# Fitting a nanobody to a MOSC domain protein

A tryptophan, with its broad ring and its capacity to donate a hydrogen bond, sits in a loop near the C-terminus of our target, a MOSC domain-containing protein from Actinomycetes. The binder is a 126-residue nanobody. Nothing here is measured: every structure and every effect on binding is a computed prediction.

Target sequence: MSPFVNPRASGAASDATDVLWSGVLLEVFAAETAGVEMHALAEAELLAGVGIHGDRYATGRGHYAHLPHADRQLTLIAQEVLDAVEAETGIRLSGQESRRNMVTRGVPLNDLVGTYFAIGDAVVFGGRLNVPCAYLERLIDKPVFTPLVGRSGLNCQIVRGARVRPGQVIRPLPDWPGDSSSPNGPGDPS

Starting nanobody: QVQLQESGGGLVQAGGSLRLSCAASGNTDIIARMGWYRQAPGKERELVASISRGGYRYYADSVKGRFTISRDNAKNTVYLQMNSLKPEDTAVYYCAAISYWNVRPGNLKPEDYDYWGQGTQVTVSS

The predicted pose of the binder on its target:
Amino acid sequence: MSPFVNPRASGAASDATDVLWSGVLLEVFAAETAGVEMHALAEAELLAGVGIHGDRYATGRGHYAHLPHADRQLTLIAQEVLDAVEAETGIRLSGQESRRNMVTRGVPLNDLVGTYFAIGDAVVFGGRLNVPCAYLERLIDKPVFTPLVGRSGLNCQIVRGARVRPGQVIRPLPDWPGDSSSPNGPGDPS
Amino acid sequence: QVQLQESGGGLVQAGGSLRLSCAASGNTDIIARMGWYRQAPGKERELVASISRGGYRYYADSVKGRFTISRDNAKNTVYLQMNSLKPEDTAVYYCAAISYWNVRPGNLKPEDYDYWGQGTQVTVSS
């Protein structure tokens, strides 16, 4: 093993651990208030700093709205996890029942903490890993807490809004200029 | 707790290269982003480069195209490859890390970083 400097200095150089991923948005859901059944959207309007237009956390009506955090704007779960829960436990947990805004495939959600990535034309920032809770179990009457530990999804902030729809690409944004020294950041309104 | 240890600093002539390393130890699973700050005598600390767990990279305008940040997750180590060094790059370089509890878009302020190394001197002679 050589400690020598990598001669590729283009800013895109990475080790094997930086292999680029690409995924797909499978489903999008929202609910107007806490406790109401999530409904599938053919298209969603992502609002920077806010959430999905018409969703419970965009309007302050979510179950945890009294415990605000900037990463409640958009919540993701991997289809691979939903499939694994059913294979391992026999419990079918649908994307709708998960109460996440988005179901993804091919997206390494746990690795995206502190990371900018694109969903179609939207830009999002990975915040905290989602932690399973008793509220979900009560709401859907299924014992999904334990099977979801360590793989319960990702809470996100919306950095740049866009209209998005199932089938669109989810991809890394390694060069996003979000850490500029400007107090207002790069995407200030025109 | 997390400890950060820098190495690789030193004296180099203008146009030369150095590679800094920052090894993280302790409870490293909580680290969301690591980066390099530098501080020249009489100047404020400035963010030079950072890399997130997911591979998002940031570079200050003054170092773009010359510096490359990378990580080795198996060793919990972040590297800063510094090429085409200029006398203006002379500074103490500090490794810093932010936990996933404090991570947010635009983490450019030193007070947002939870963990700091002791620093390593880089001197670029003209």

Numbering runs sequentially along each chain, without an antibody scheme. The tryptophan is the target's W176. At the start, the nanobody's CDR1 and CDR2 loops hydrogen-bond to the target strand G114–Y116, and CDR2 also reaches D111, D18 and W176. CDR3 lies against Y116, F125 and Q157.

Each candidate mutates the nanobody and is compared with the baseline, the best design so far.

## 1. Position 55

We begin in CDR2 with G to N at position 55, where the glycine only grazes the target's T115. Computed binding is essentially unchanged. The pose shifts and the asparagine rests against the target's D18, so there seems to be room for a side chain but little reward. The baseline stays.

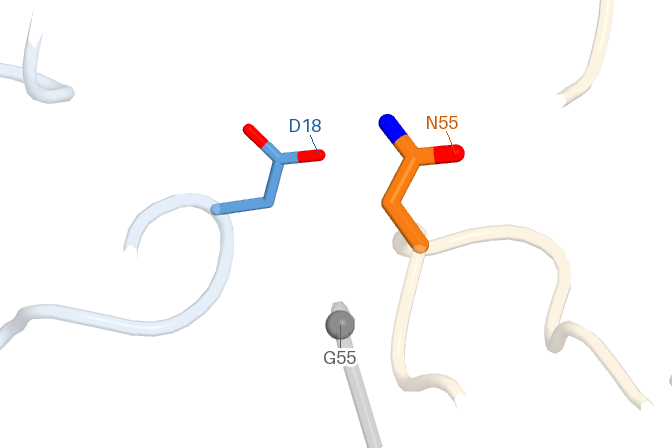
G to N at position 55 near D18, with the old side chain gray, the new one orange and target residues blue. These views use one predicted model apiece and draw its polar contacts as dashes; some don't hold up in repeat predictions, and the text doesn't count them.

## 2. Positions 54 and 104

This candidate combines G to F at position 54 in CDR2 with R to W at position 104 in CDR3. G54 hydrogen-bonds through its backbone to the target's T115 and the backbone of D111, while R104 brushes F125. The pair is expected to hurt and is dropped. No reliable pose emerges. A ring may not fit where glycine comes so close, though either mutation could be responsible.

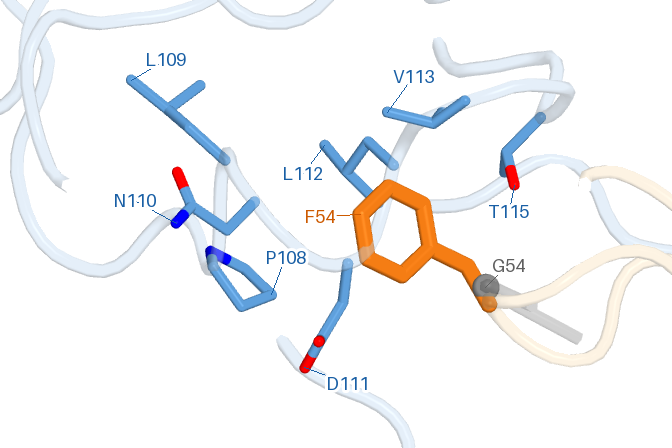
G to F at position 54, laid onto the earlier pose, beside target residues P108–V113 and T115.

## 3. Positions 56 and 100

Here we have Y to H at position 56 in CDR2 and Y to F at position 100 in CDR3. Y56 lies against the target's T115, Y116, P174 and W176 and hydrogen-bonds to the W176 backbone. Y100 skims V113 and R128. Computed binding goes down, so neither mutation is kept. Both tyrosine hydroxyls are gone, but with the pose uncertain we cannot say whether that matters.

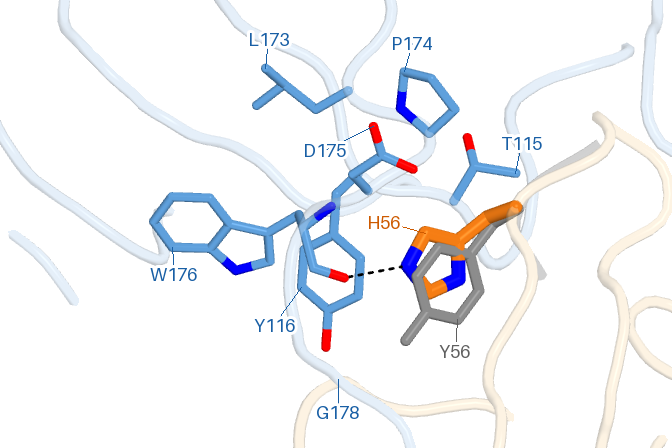
Y to H at position 56, with the target's T115, Y116, L173–W176 and G178.

## 4. Positions 52 and 53

Two CDR2 neighbors change: S to H at position 52 and R to H at position 53. S52 hydrogen-bonds to the target's T115, and R53 lightly touches N110, D111 and V113. The candidate is predicted to bind worse and is set aside. Its placement is unresolved; adjacent rings may crowd a loop running close to the target.

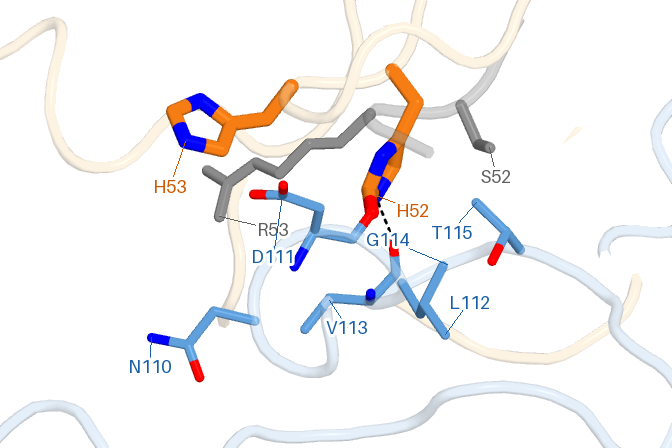
S to H at position 52 and R to H at position 53, facing target residues N110–T115.

## 5. Positions 53 and 107

R to Y at position 53 comes with N to Y at position 107 in CDR3. The arginine grazes the target's N110, D111 and V113, and the asparagine grazes D179. Together the mutations are predicted to be damaging, and the baseline holds. There is no dependable pose to inspect, though losing a positive charge near D111 could contribute.

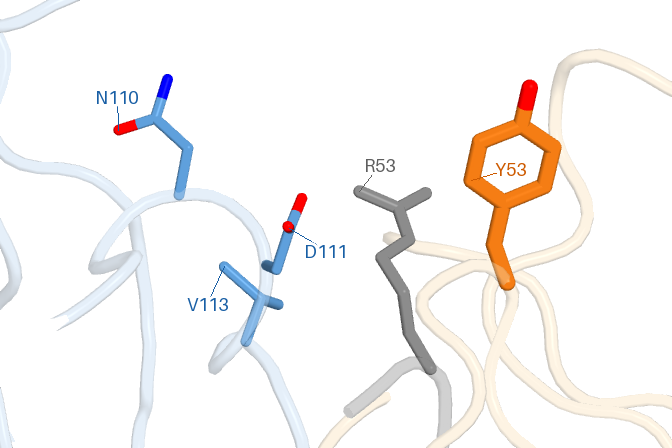
R to Y at position 53 near the target's N110, D111 and V113.

## 6. Positions 54 and 105

Next come G to T at position 54 and P to S at position 105 in CDR3. The glycine backbone bonds to the target's D111 and T115, and the proline nestles against Y116, F125 and Q157. This combination is predicted to destabilize the complex and is discarded. The pose is uncertain. Branched threonine may crowd CDR2, or small, polar serine may poorly cover the aromatic patch.

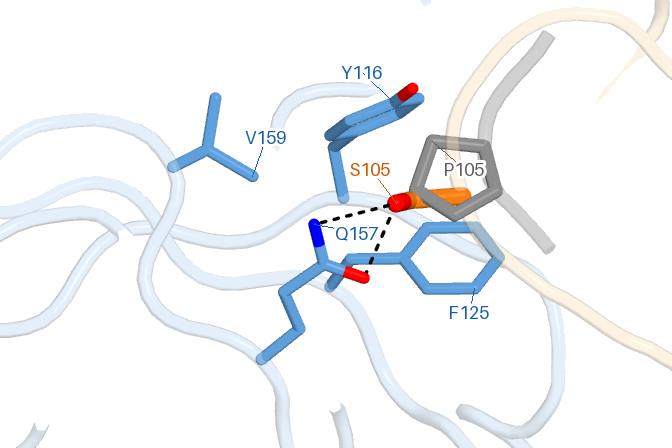
P to S at position 105, with the target's Y116, F125, Q157 and V159.

## 7. Position 100

The mutation is Y to L at position 100, whose ring makes only glancing contact with the target's V113 and R128. Computed binding goes up sharply, and this becomes the baseline.

Leucine itself merely brushes the target's H69, V113 and R128, but the pose shifts. The binder's S52 now touches G114 and bonds to its backbone, and R53 settles against V113. Meanwhile the binder loses the R33–G114 and G54–D111 hydrogen bonds and the contact of V103 with G114. A smaller side chain may let the loops seat better, although these exchanges do not explain so large a gain.

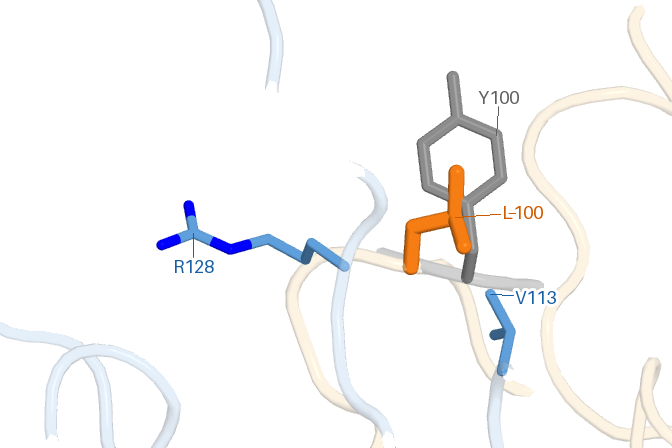
Y to L at position 100 beside the target's V113 and R128.

## 8. Positions 56 and 105

Now take Y to S at position 56 with P to I at position 105. In this baseline, Y56 contacts the target's T115, Y116 and D179 and bonds to the backbones of W176 and G178. P105 sits on Y116, F125 and Q157. The pair is predicted to be advantageous, and both mutations carry forward.

S56 still touches T115 and now hydrogen-bonds to the Y116 backbone. I105 keeps the proline's partners and adds V159. As the pose shifts, the binder's S52 and R53 give up their recent gains, while the R33–G114, S52–T115 and G54–D111 bonds return. Serine plausibly suits the strand's polar edge and isoleucine the largely nonpolar patch, but we cannot divide the credit.

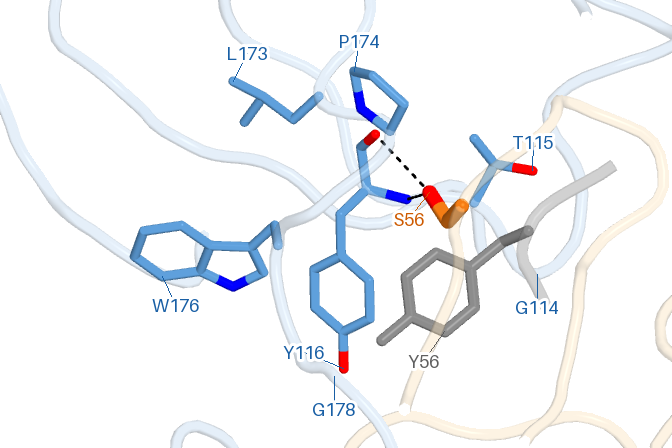
Y to S at position 56, with the target's G114–Y116, L173, P174, W176 and G178.

## 9. Position 33

In CDR1 we try R to I at position 33. The arginine hydrogen-bonds to the backbone of the target's G114. The mutation is expected to hurt badly and is rejected. No trustworthy pose results, probably because isoleucine has neither arginine's reach nor its hydrogen-bond donors.

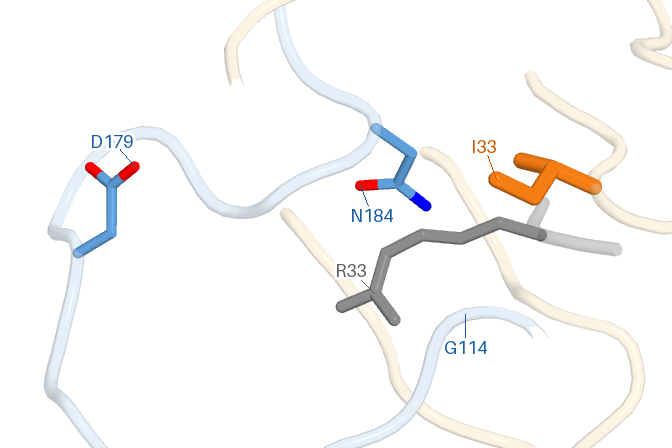
R to I at position 33, with the target's G114, D179 and N184.

## 10. Position 108

L to I at position 108 alters a CDR3 residue that by now only skims the target's S180. The candidate is predicted to bind worse, so leucine stays. Isoleucine meets D179 in a shifted pose. Branching nearer the backbone may disturb the loop, but the contacts give no clear explanation.

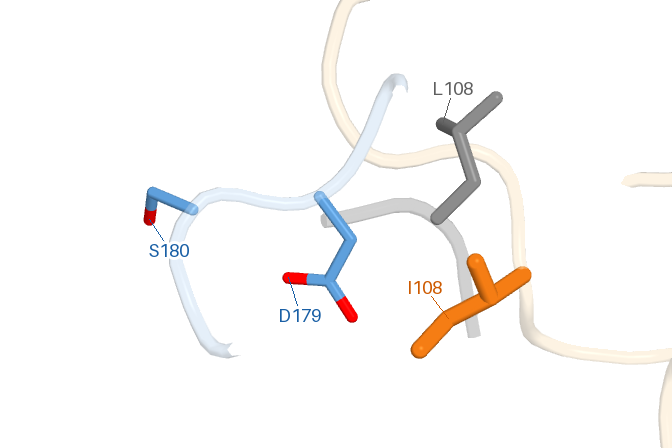
L to I at position 108 near the target's D179 and S180.

## 11. Position 50

Consider S to G at position 50, a CDR2 residue with no lasting target contact. Computed binding goes down steeply, and serine is retained. The glycine grazes the target's W176 and the pose moves: the binder's I31 and M34 meet F4, R33 meets W176, and S56 loses its close fit against T115. New contacts need not mean a better complex. S50 may support the shape of CDR2 from behind.

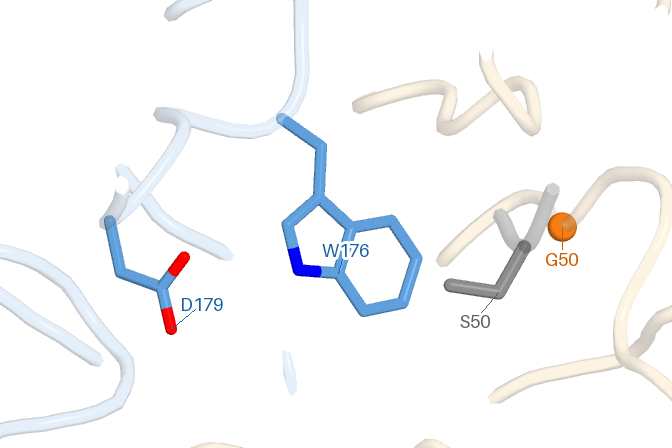
S to G at position 50, with the target's W176 and D179.

## 12. Positions 103 and 108

Within CDR3, V to Y at position 103 accompanies L to S at position 108. V103 rests on the target's G114, and L108 brushes S180. These are predicted to be severely damaging, and neither is kept. The binder cannot be placed with confidence. Tyrosine may be too bulky against the strand, or serine may remove support from the loop.

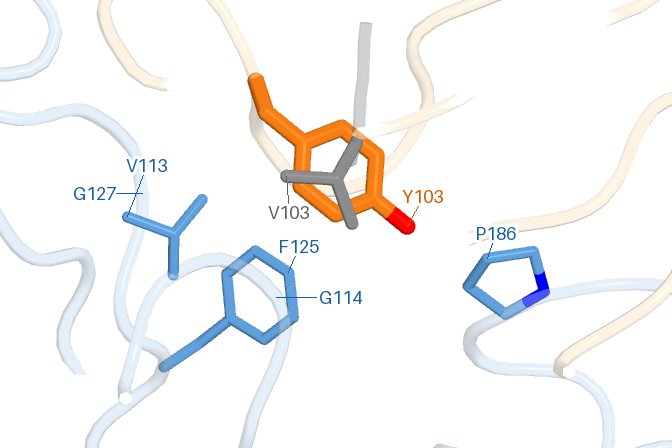
V to Y at position 103, with the target's V113, G114, F125, G127 and P186.

## 13. Positions 52 and 54

This candidate pairs S to T at position 52 with G to F at position 54. S52 touches and hydrogen-bonds to the target's T115, while the G54 backbone bonds to D111 and T115. It is predicted to bind much worse, leaving the baseline unchanged. The pose is unresolved. Since threonine keeps a hydroxyl, the added ring is the likelier cause, though it is not tested alone.

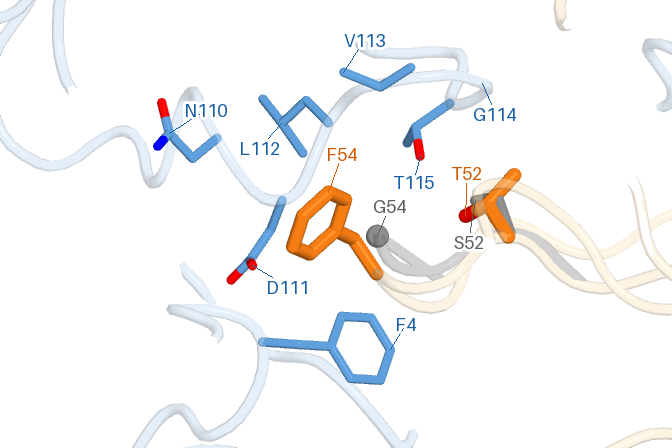
G to F at position 54 and S to T at position 52, laid onto the earlier pose, with the target's F4 and N110–T115.

## 14. Positions 58 and 107

Y to P at position 58 in CDR2 joins N to K at position 107. The tyrosine lightly touches the target's G178, D179 and S180; the asparagine has no steady partner. The pair is predicted to destabilize the complex greatly and is dropped. In the shifted pose, P58 has no persistent contact, K107 lies against D179 and V103 reaches F125. The binder's S56 loses its bond to Y116, perhaps because proline distorts the CDR2 backbone.

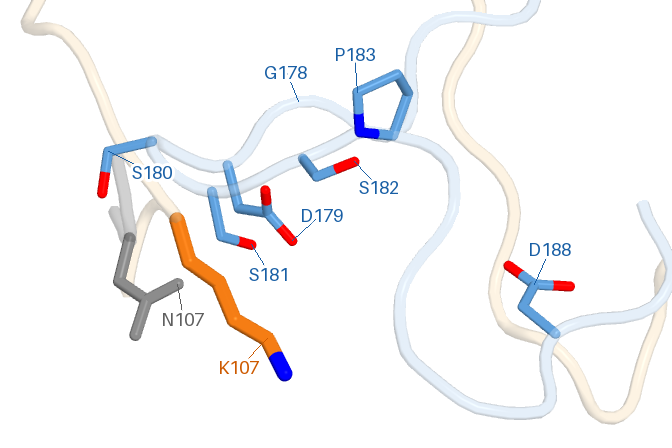
N to K at position 107, with the target's G178–P183 and D188.

## 15. Position 54

G to S at position 54 is made alone, at the glycine whose backbone bonds to the target's D111 and T115. Computed binding goes down by a wide margin, so glycine remains. Serine touches D111 without making either bond, the pose shifts, and the R33–G114 and S56–Y116 bonds also disappear. Considering the phenylalanine and threonine candidates too, this turn probably needs glycine's small size or backbone freedom.

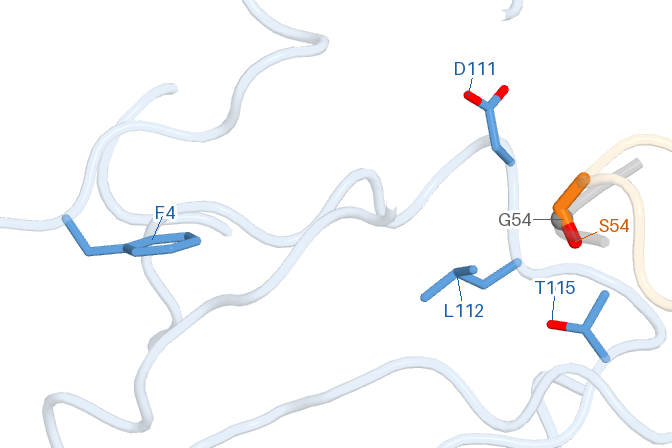
G to S at position 54, with the target's F4, D111, L112 and T115.

## 16. Positions 33 and 56

Here R to W at position 33 is combined with S to R at position 56. R33 bonds to the target's G114 backbone; S56 touches T115 and bonds to the Y116 backbone. The mutations are expected to hurt considerably and are not adopted. No convincing pose appears. Replacing both residues that grip the strand backbone may cost too much, and losing R33 alone is already predicted to be very damaging.

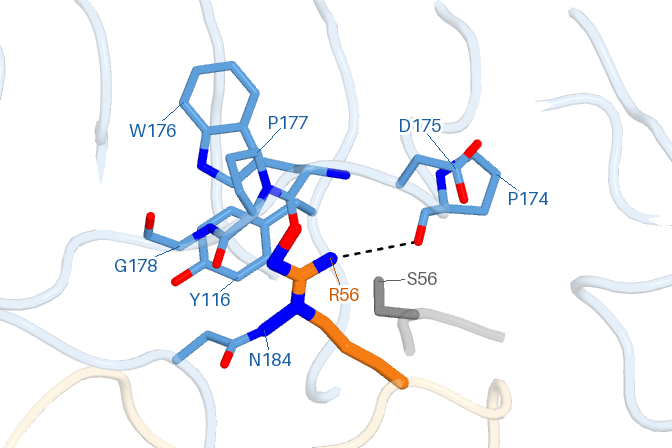
S to R at position 56, with the target's Y116, P174–G178 and N184.

## 17. Position 52

S to A at position 52 removes the hydroxyl from a residue that touches and hydrogen-bonds to the target's T115. The result is predicted to bind worse, and serine stays. Alanine keeps the contact but loses the bond. A new salt bridge from the binder's R57 to the target's D15 in the shifted pose apparently fails to compensate.

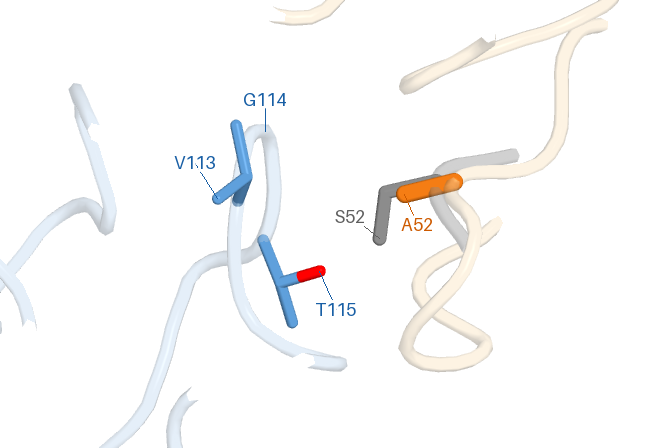
S to A at position 52 beside the target's V113, G114 and T115.

## 18. Positions 53 and 101

R to K at position 53 comes with W to R at position 101 in CDR3. R53 lies against the target's F4 and D111, and W101 grazes R128. The pair is predicted to stabilize the complex and becomes the baseline.

K53 keeps the D111 contact, and R101 still only brushes R128. With a shift in pose, the binder's R33 settles on W176 and the G54 backbone bonds to W21, while R57 loses a backbone bond to P174. Lysine preserves a positive charge near D111, unlike the histidine and tyrosine tried earlier. The gain may come from the reseating, and neither mutation can claim it alone.

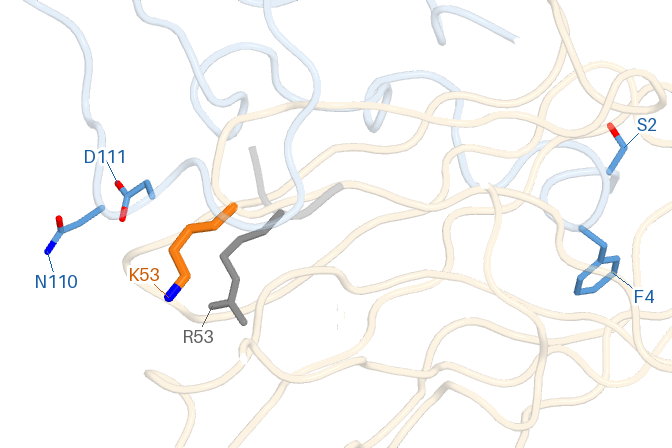
R to K at position 53, with the target's S2, F4, N110 and D111.

## What this target wants

Candidate 18 is the best design overall, carrying K53, S56, L100, R101 and I105. Its modelled interface is confident, and it is predicted to bind far better than the start.

Final nanobody: QVQLQESGGGLVQAGGSLRLSCAASGNTDIIARMGWYRQAPGKERELVASISKGGSRYYADSVKGRFTISRDNAKNTVYLQMNSLKPEDTAVYYCAAISLRNVRIGNLKPEDYDYWGQGTQVTVSS

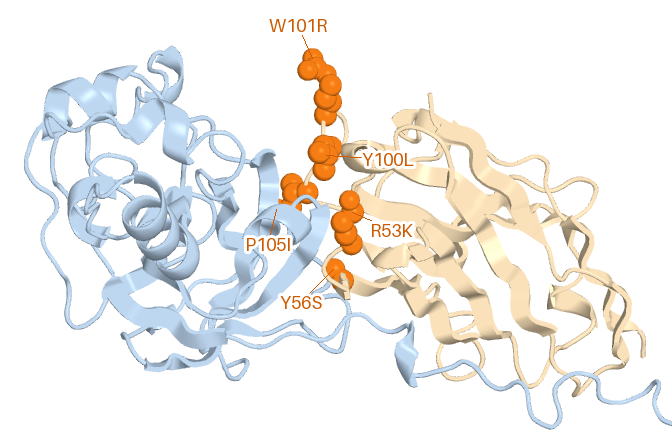
The final complex, with the target pale blue, the binder pale orange and side chains that differ from the start as orange spheres.

The predictions favor a close polar fit along the target's G114–Y116 strand. The binder's R33 reaches the G114 backbone, S52 offers a hydroxyl to T115, and S56 and the G106 backbone bond to Y116. Glycine at 54 lets the loop hydrogen-bond to D111 and W21. Single mutations support R33, S52 and G54 most directly.

Around these bonds, the predictions favor aliphatic side chains in CDR3: L100 and V103 against the target's V113 and G114, and I105 over Y116, F125, Q157 and V159. Positive side chains meet acidic ones, K53 at D111 and R57 in a salt bridge with D18. The target's W176 is cradled by R33, Y58 and N107, while framework residues D72 and Y79 touch T17.

The predictions argue against any side chain at 54, against removing the hydrogen-bonding groups at 33 and 52, and against disturbing S50 or L108, despite their minimal contact. Added rings at 52–54 or 103 and proline at 58 also look unfavorable, though that evidence comes only from paired mutations.